# Antibody Fv changes against an HPr protein

The target is a phosphotransferase system HPr family protein from Eubacteriales.

Target sequence: MISINVKVMNQLGIHARTAAKLVRTAAAFKSSINAVKDGKLYDLKNVRGAITLNGKFGDELTIQFDGIDEAEASESINQLFLGGLGES

Starting Fv, numbered sequentially along each chain: VH: QVQLVQSGAEVKKPGASVKVSCKASGYTFTGFFMHWVRQAPGQGLEWMGNILPLIGFTNYAEKFKNRVTMTRDTSISTAYMELSRLRSDDTAVYYCARHLFLRGNYYWGQGTLVTVSS VL: DIVMTQSPLSLPVTPGEPASISCRSSQNLVDSNGNNFLEWYLQKPGQSPQLLIYKSSNRASGVPDRFSGSGSGTDFTLKISRVEAEDVGVYYCFQTFQLPFTFGQGTKVEIK

Predicted starting complex, target first:
Amino acid sequence: MISINVKVMNQLGIHARTAAKLVRTAAAFKSSINAVKDGKLYDLKNVRGAITLNGKFGDELTIQFDGIDEAEASESINQLFLGGLGES
Amino acid sequence: QVQLVQSGAEVKKPGASVKVSCKASGYTFTGFFMHWVRQAPGQGLEWMGNILPLIGFTNYAEKFKNRVTMTRDTSISTAYMELSRLRSDDTAVYYCARHLFLRGNYYWGQGTLVTVSS
Amino acid sequence: DIVMTQSPLSLPVTPGEPASISCRSSQNLVDSNGNNFLEWYLQKPGQSPQLLIYKSSNRASGVPDRFSGSGSGTDFTLKISRVEAEDVGVYYCFQTFQLPFTFGQGTKVEIK
Repeated sequence: MISINVKVMNQLGIHARTAAKLVRTAAAFKSSINAVKDGKLYDLKNVRGAITLNGKFGDELTIQFDGIDEAEASESINQLFLGGLGES
Repeated sequence: QVQLVQSGAEVKKPGASVKVSCKASGYTFTGFFMHWVRQAPGQGLEWMGNILPLIGFTNYAEKFKNRVTMTRDTSISTAYMELSRLRSDDTAVYYCARHLFLRGNYYWGQGTLVTVSS
Repeated sequence: DIVMTQSPLSLPVTPGEPASISCRSSQNLVDSNGNNFLEWYLQKPGQSPQLLIYKSSNRASGVPDRFSGSGSGTDFTLKISRVEAEDVGVYYCFQTFQLPFTFGQGTKVEIK
């Protein structure tokens, strides 16, 4: 299992469009992918999970990756967040 | 094994555009960021940007943001970098690279020389 | 942007002797998990760059153990314990902590 810490760097945070990007990317990997916020797990392979996470600008999130491709998944997800999920 | 094979050298005039291709094999092309790095003759390496082929998500270095477009064709596992409004100081070798930080796996294309001259 | 500064820029060496290259970042490259987002590359003459060190201190597969990386945060060092003729080329440090990703200026290692 790999955990990474990411920051929500885009002003609008995680919403329908950016959640869709996260979910499509996460779905490419075999590993389970969960965000941790306020002690609760959110499945990032599920649009409902990504939206209900309610990641806001400035939030720091822990994302857990568990599976055969966990390192690969963590790098692609990390770089989405580094790029502000495609928004300013 | 993992291979990145780039298109051949090009000669361009100032004001033109160039589109360099990078064909990937040996791994799942769509799930990993592809990076573009250039190197002017006798100079250092410069990161230009990257693309996640699955969704077409791009990050560009500010220096190139208004002139670079990175795209892909997932059906042939090929990434593209297009640089427009070429200047003589765009003369460089252009590399594609696949980067895997946590595992220390990193693969570079052979490079594509682009020469911009009057 | 994170500025990566290498020292020295030119390093003439005698085979069999040690060599050391410094890389300093303008910002901290360590995340909350203790990972340093710092890599070292060697570009031999006429070749694409090849990875030597990742996460500041881990040797990439196939890299001889005479290469070692150290440092954390903002100050990093690549050491070659006994330089060989095949080690000539330009060495770069590279950060992937934040966008845009940036290289150092390069250190040209050549035989005296």

All structures and binding effects here are model predictions, not experimental findings.

## Step 1: heavy-chain H35N / light-chain F101L

Heavy-chain H35 grazes target Q79, and light-chain F101 rests against target Q79 and L82. Is this variant a predicted upgrade or downgrade on the starting design, our first reference?

A large downgrade. N35 still grazes Q79, but L101 makes no steady contact, and heavy-chain R103 loses its salt bridge to target E72. Leucine may be too small to replace the ring, though either change could be responsible.

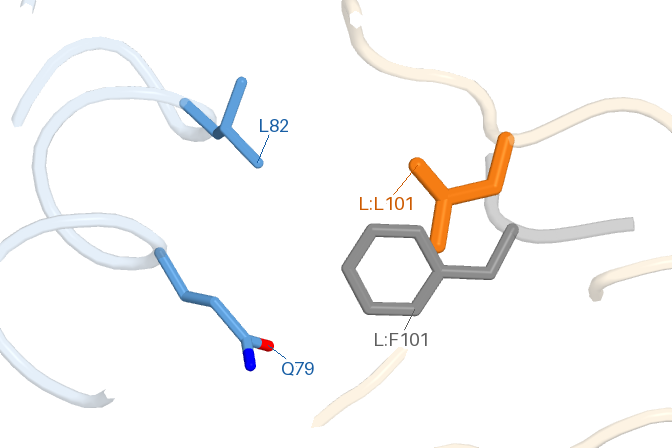
Light-chain F101L beside target Q79 and L82, with the old side chain gray, the new one orange and target residues blue. The close-ups each come from a single predicted structure, whose polar contacts are dashed; the text goes by what most predictions agree on, which may be fewer bonds.

## Step 2: heavy-chain L100S

L100 lies against target E72 and E75. Is predicted binding tighter, looser or the same?

About the same, so the reference stays. Serine hydrogen-bonds to E75, perhaps making up for the lost packing.

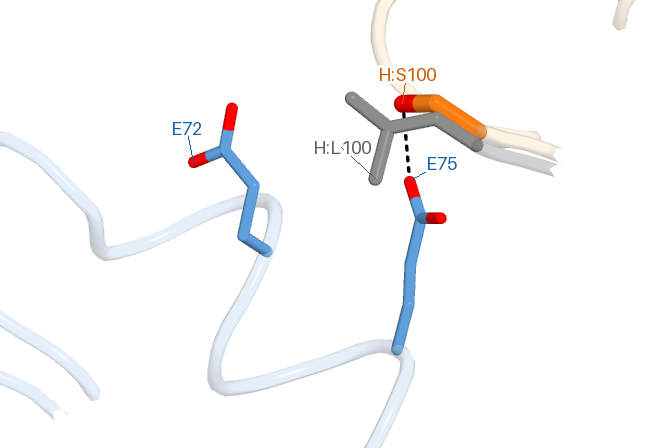
Heavy-chain L100S with target E72 and E75.

## Step 3: heavy-chain F32P / light-chain T96G

Heavy-chain F32 contacts target F29 and E72, while light-chain T96 skims target L82. Would swapping the reference for this variant improve predicted binding?

No, it is a lateral move, and the reference stands. P32 only brushes target S76, and G96 has no stable contact, suggesting that neither original side chain is essential.

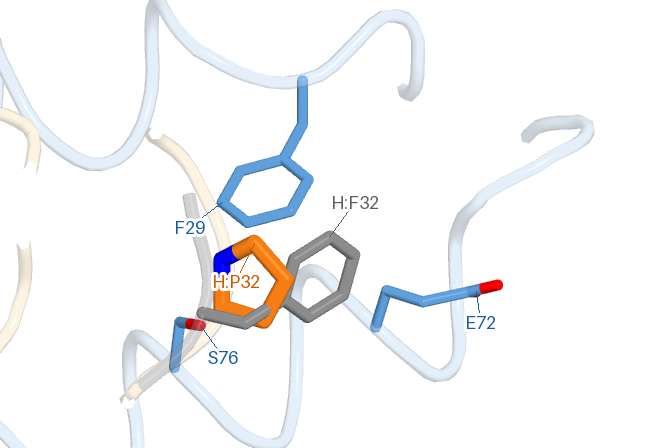
Heavy-chain F32P with target F29, E72 and S76.

## Step 4: heavy-chain H99D/R103E

H99 grazes target E75, while R103 touches target A71 and forms a salt bridge with E72. Does the model make this variant stickier?

No, far less sticky, and it is dropped. No reliable binding arrangement emerges, so new contacts cannot be read. The added acids probably repel E72 and E75.

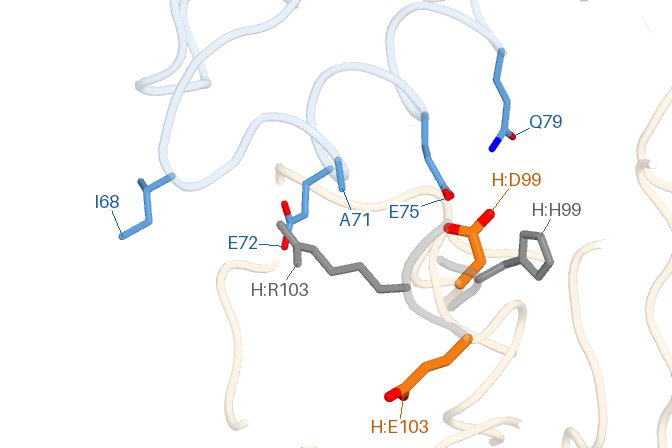
Heavy-chain H99D/R103E laid onto the earlier design's pose, near target A71, E72, E75 and Q79.

## Step 5: heavy-chain F57V / light-chain N33L

Heavy-chain F57 covers target L80, G83, L85 and G86. Light-chain N33 hydrogen-bonds to the backbone of target S3. Is the pair a predicted upgrade or downgrade?

An upgrade, and the new reference. V57 meets target K21, L80 and G86, L33 lies along the target strand at S3, I4 and N5, and heavy-chain H35 gains a hydrogen bond to target Q79. Leucine may cover the strand better, but the credit cannot be divided.

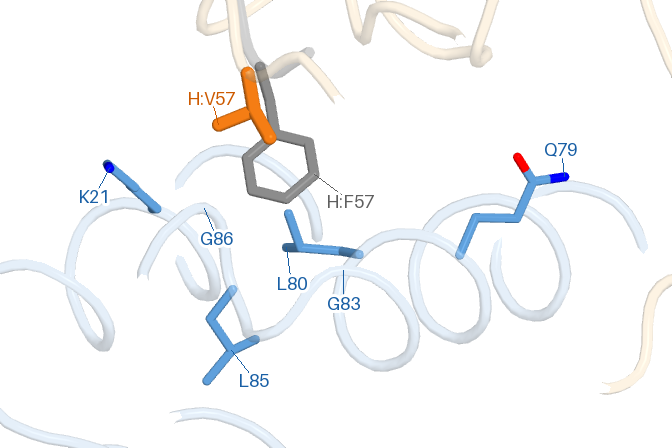
Heavy-chain F57V with target K21, L80, G83, L85 and G86.

## Step 6: light-chain L33V

L33 spans target S3, I4 and N5. Should we expect tighter, looser or unchanged binding?

Essentially unchanged, so leucine stays. Valine reaches only I4, but light-chain D31 now leans on target N5, possibly compensating.

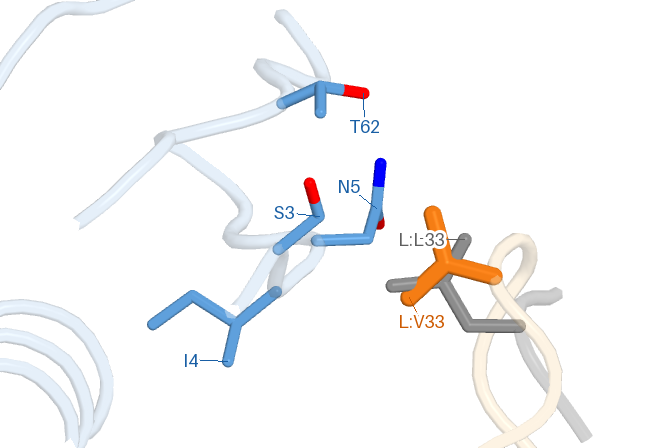
Light-chain L33V with target S3, I4 and N5.

## Step 7: heavy-chain R103S

R103 lies against target A71 and E72, with a salt bridge to the latter. Would this swap improve on the reference's predicted binding?

Yes, and it becomes the reference. S103 hydrogen-bonds to target E75 through both backbone and side chain. Nearby, heavy-chain H99 gains a backbone hydrogen bond to target Q79, and heavy-chain F101 reaches target L82, although heavy-chain N50 loses its bond to Q79. The small polar residue probably lets CDR-H3 settle better against the helix, outweighing the lost salt bridge.

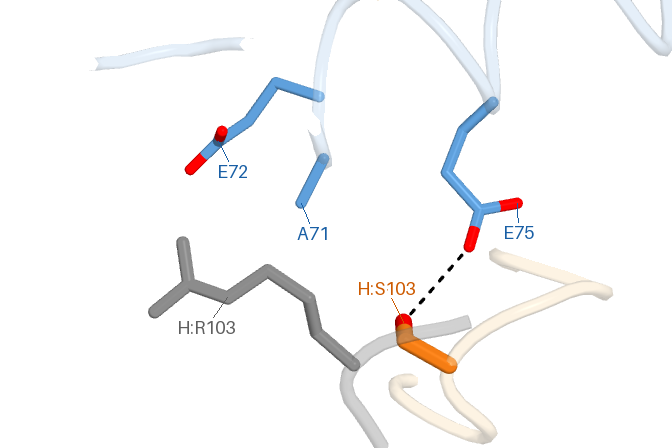
Heavy-chain R103S with target A71, E72 and E75.

## Step 8: heavy-chain G31E / light-chain F101D

The backbone of heavy-chain G31 hydrogen-bonds to target S76, and light-chain F101 touches target L82. Is this variant predicted to be stickier?

No, less sticky, and the reference holds. E31 keeps the backbone bond and reaches target F29, but D101 makes no lasting contact, and heavy-chain H35 and H99 lose their bonds to target Q79. Aspartate is probably a poor partner for nonpolar L82, though E31 may share the blame.

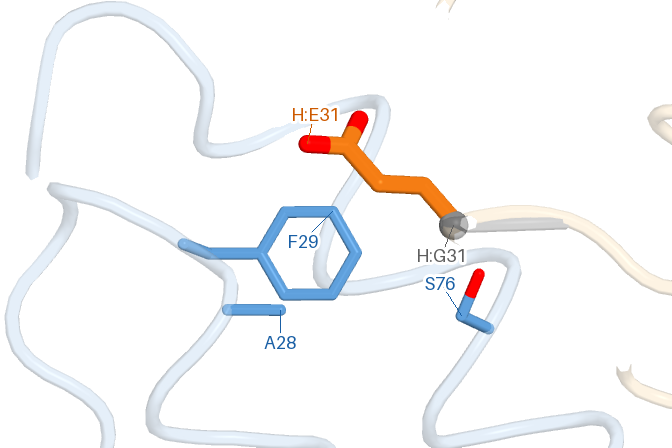
Heavy-chain G31E with target A28, F29 and S76.

## Step 9: light-chain T96I

T96 only skims target L82. Is isoleucine a predicted upgrade or downgrade?

A downgrade, so threonine stays. I96 also just skims L82, while heavy-chain F101 loses contact with target Q79 and L82, and heavy-chain L102 with target N78. The extra bulk may act indirectly by nudging CDR-H3.

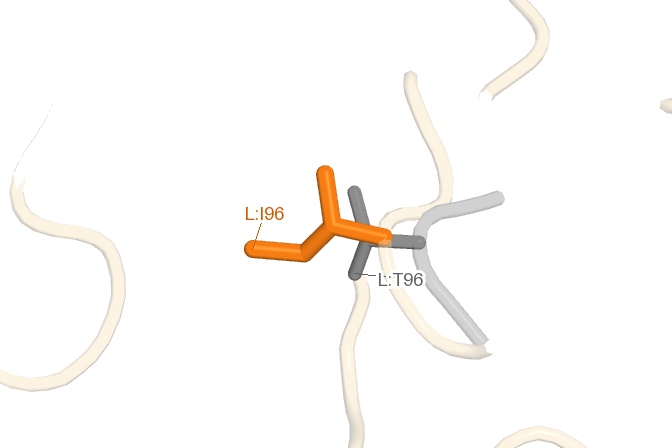
Light-chain T96I, with no target residue close enough to be drawn.

## Step 10: heavy-chain L100I / light-chain D31Y

Heavy-chain L100 rests on target E75, and light-chain D31 grazes target N5. What is the predicted verdict: tighter, looser or the same?

Looser, and neither change is kept. I100 touches target E72 and E75, and Y31 lies against N5. However, heavy-chain H99 and F101 lose their hold on target Q79, and that F101 also leaves target L82. Local gains seem to come at the expense of the central contacts.

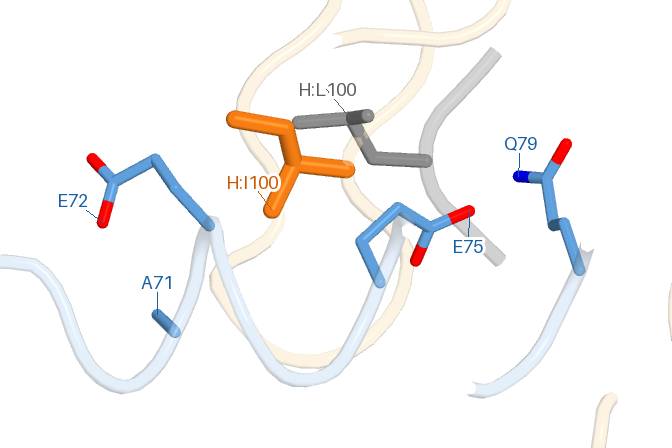
Heavy-chain L100I with target A71, E72, E75 and Q79.

## Step 11: heavy-chain L54K / light-chain L33S

Heavy-chain L54 brushes target R24, T25 and A28, while light-chain L33 contacts target I4 and N5. Would adopting this pair improve predicted binding?

No, it is a setback, and the reference remains. K54 grazes R24 and A28. S33 hydrogen-bonds to N5 but gives up the packing, and light-chain S32 loses a bond to target E60. Lost nonpolar contact, or lysine's charge near R24, could explain the result.

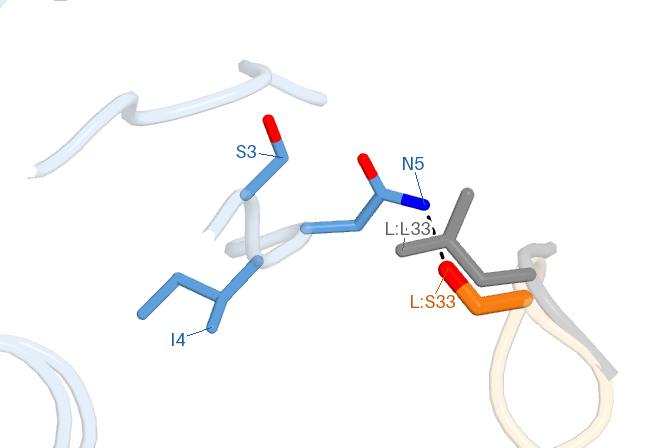
Light-chain L33S with target S3, I4 and N5.

## Step 12: heavy-chain G31I/N50M

G31 offers a backbone hydrogen bond to target S76, and N50 now only grazes target Q79. Does this pair make the modelled binder stickier?

Yes, and it becomes the reference. I31 keeps the bond and adds nonpolar contact with target F29, while M50 brushes target Q79 and G83. Heavy-chain N59 now hydrogen-bonds to the G83 backbone, and light-chain L99 also reaches G83. Covering F29 plausibly helps, but neither change is tested alone.

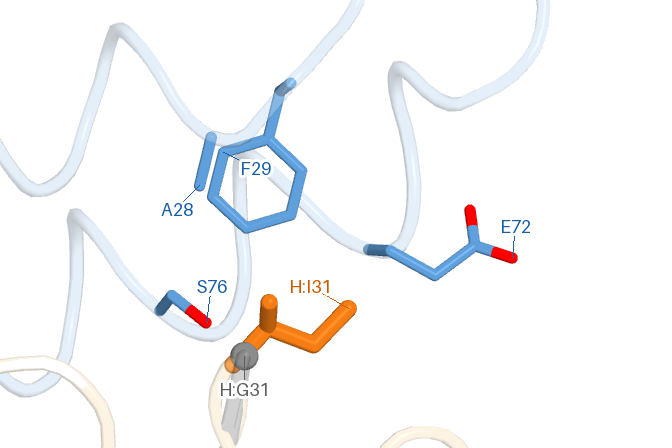
Heavy-chain G31I with target A28, F29, E72 and S76.

## Step 13: heavy-chain F33H

F33 sits against target Q79 and L80. Is histidine a predicted upgrade or downgrade?

Neither; it is a sideways move, and phenylalanine stays. H33 keeps the same partners, suggesting that either flat ring fits.

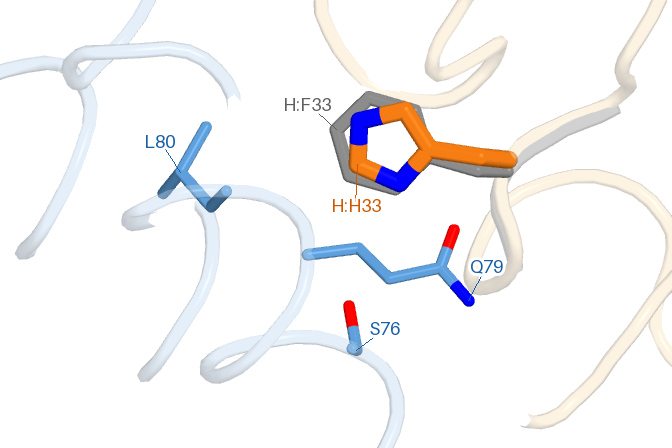
Heavy-chain F33H with target S76, Q79 and L80.

## Step 14: heavy-chain H99L/L100R

The H99 backbone hydrogen-bonds to target Q79, and L100 touches target E75. Is binding computed to be tighter, looser or the same?

About the same, leaving the reference in place. Leucine keeps the backbone bond, which needs no particular side chain. R100 lies against E75 without forming a salt bridge, perhaps explaining why its charge brings no apparent gain.

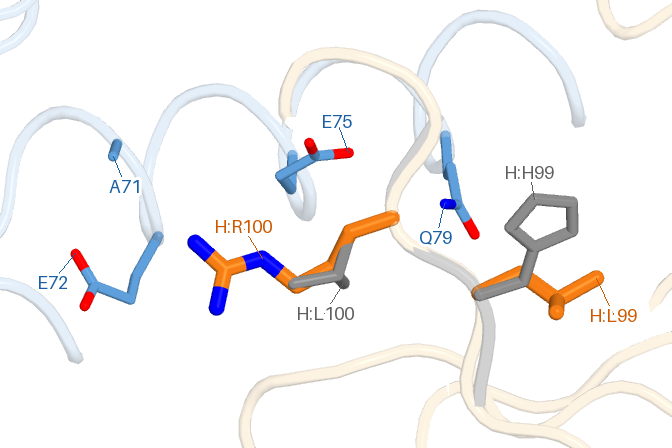
Heavy-chain H99L/L100R with target A71, E72, E75 and Q79.

## Step 15: heavy-chain F32Y/L100H

F32 contacts target E72, and L100 contacts target E75. Would replacing the reference with this variant improve predicted binding?

No, it is a lateral move, and is not kept. Y32 and H100 keep the same partners, and their polar groups add no hydrogen bonds to the target.

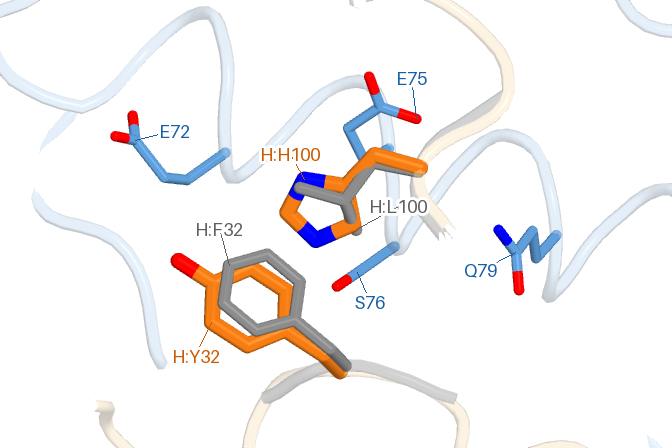
Heavy-chain F32Y/L100H with target E72, E75, S76 and Q79.

## The resulting design

The best design comes from step 12 and carries heavy-chain G31I/N50M/F57V/R103S and light-chain N33L. Its interface is confidently modelled, and its predicted binding is far better than the starting design's.

Final sequence: VH: QVQLVQSGAEVKKPGASVKVSCKASGYTFTIFFMHWVRQAPGQGLEWMGMILPLIGVTNYAEKFKNRVTMTRDTSISTAYMELSRLRSDDTAVYYCARHLFLSGNYYWGQGTLVTVSS VL: DIVMTQSPLSLPVTPGEPASISCRSSQNLVDSLGNNFLEWYLQKPGQSPQLLIYKSSNRASGVPDRFSGSGSGTDFTLKISRVEAEDVGVYYCFQTFQLPFTFGQGTKVEIK

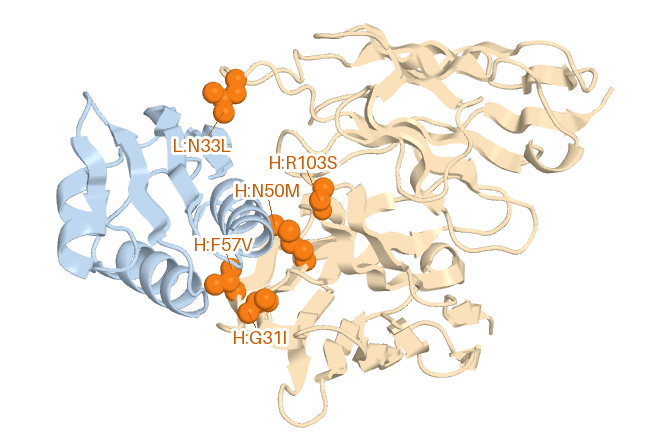
The final complex, with the target pale blue, the binder pale orange and side chains that differ from the start as orange spheres.

## What this target wants

The predictions favor a firm hold on the target helix bearing E75, Q79 and L82. Heavy-chain residues 101 to 103 supply backbone hydrogen bonds to E75, with small, polar serine preferred over arginine at 103. Q79 takes hydrogen bonds from heavy-chain H35 and the position 99 backbone, and a ring at heavy-chain 33. L82 is covered by F101 from both chains and light-chain L99.

Around this core, the favored designs use nonpolar side chains: heavy-chain I31 at target F29, heavy-chain V57 near target K21 and G86, and leucine or valine at light-chain 33 on the target strand. These, like heavy-chain M50, first enter in paired changes, so their individual value is uncertain. Heavy-chain 32 and 100 tolerate varied side chains.

The predictions argue against adding acids that face target E72 and E75, against isoleucine at light-chain 96 and, from paired changes only, against giving up the ring at light-chain 101. New peripheral contacts seem not to pay when they cost the hold on target Q79 and L82.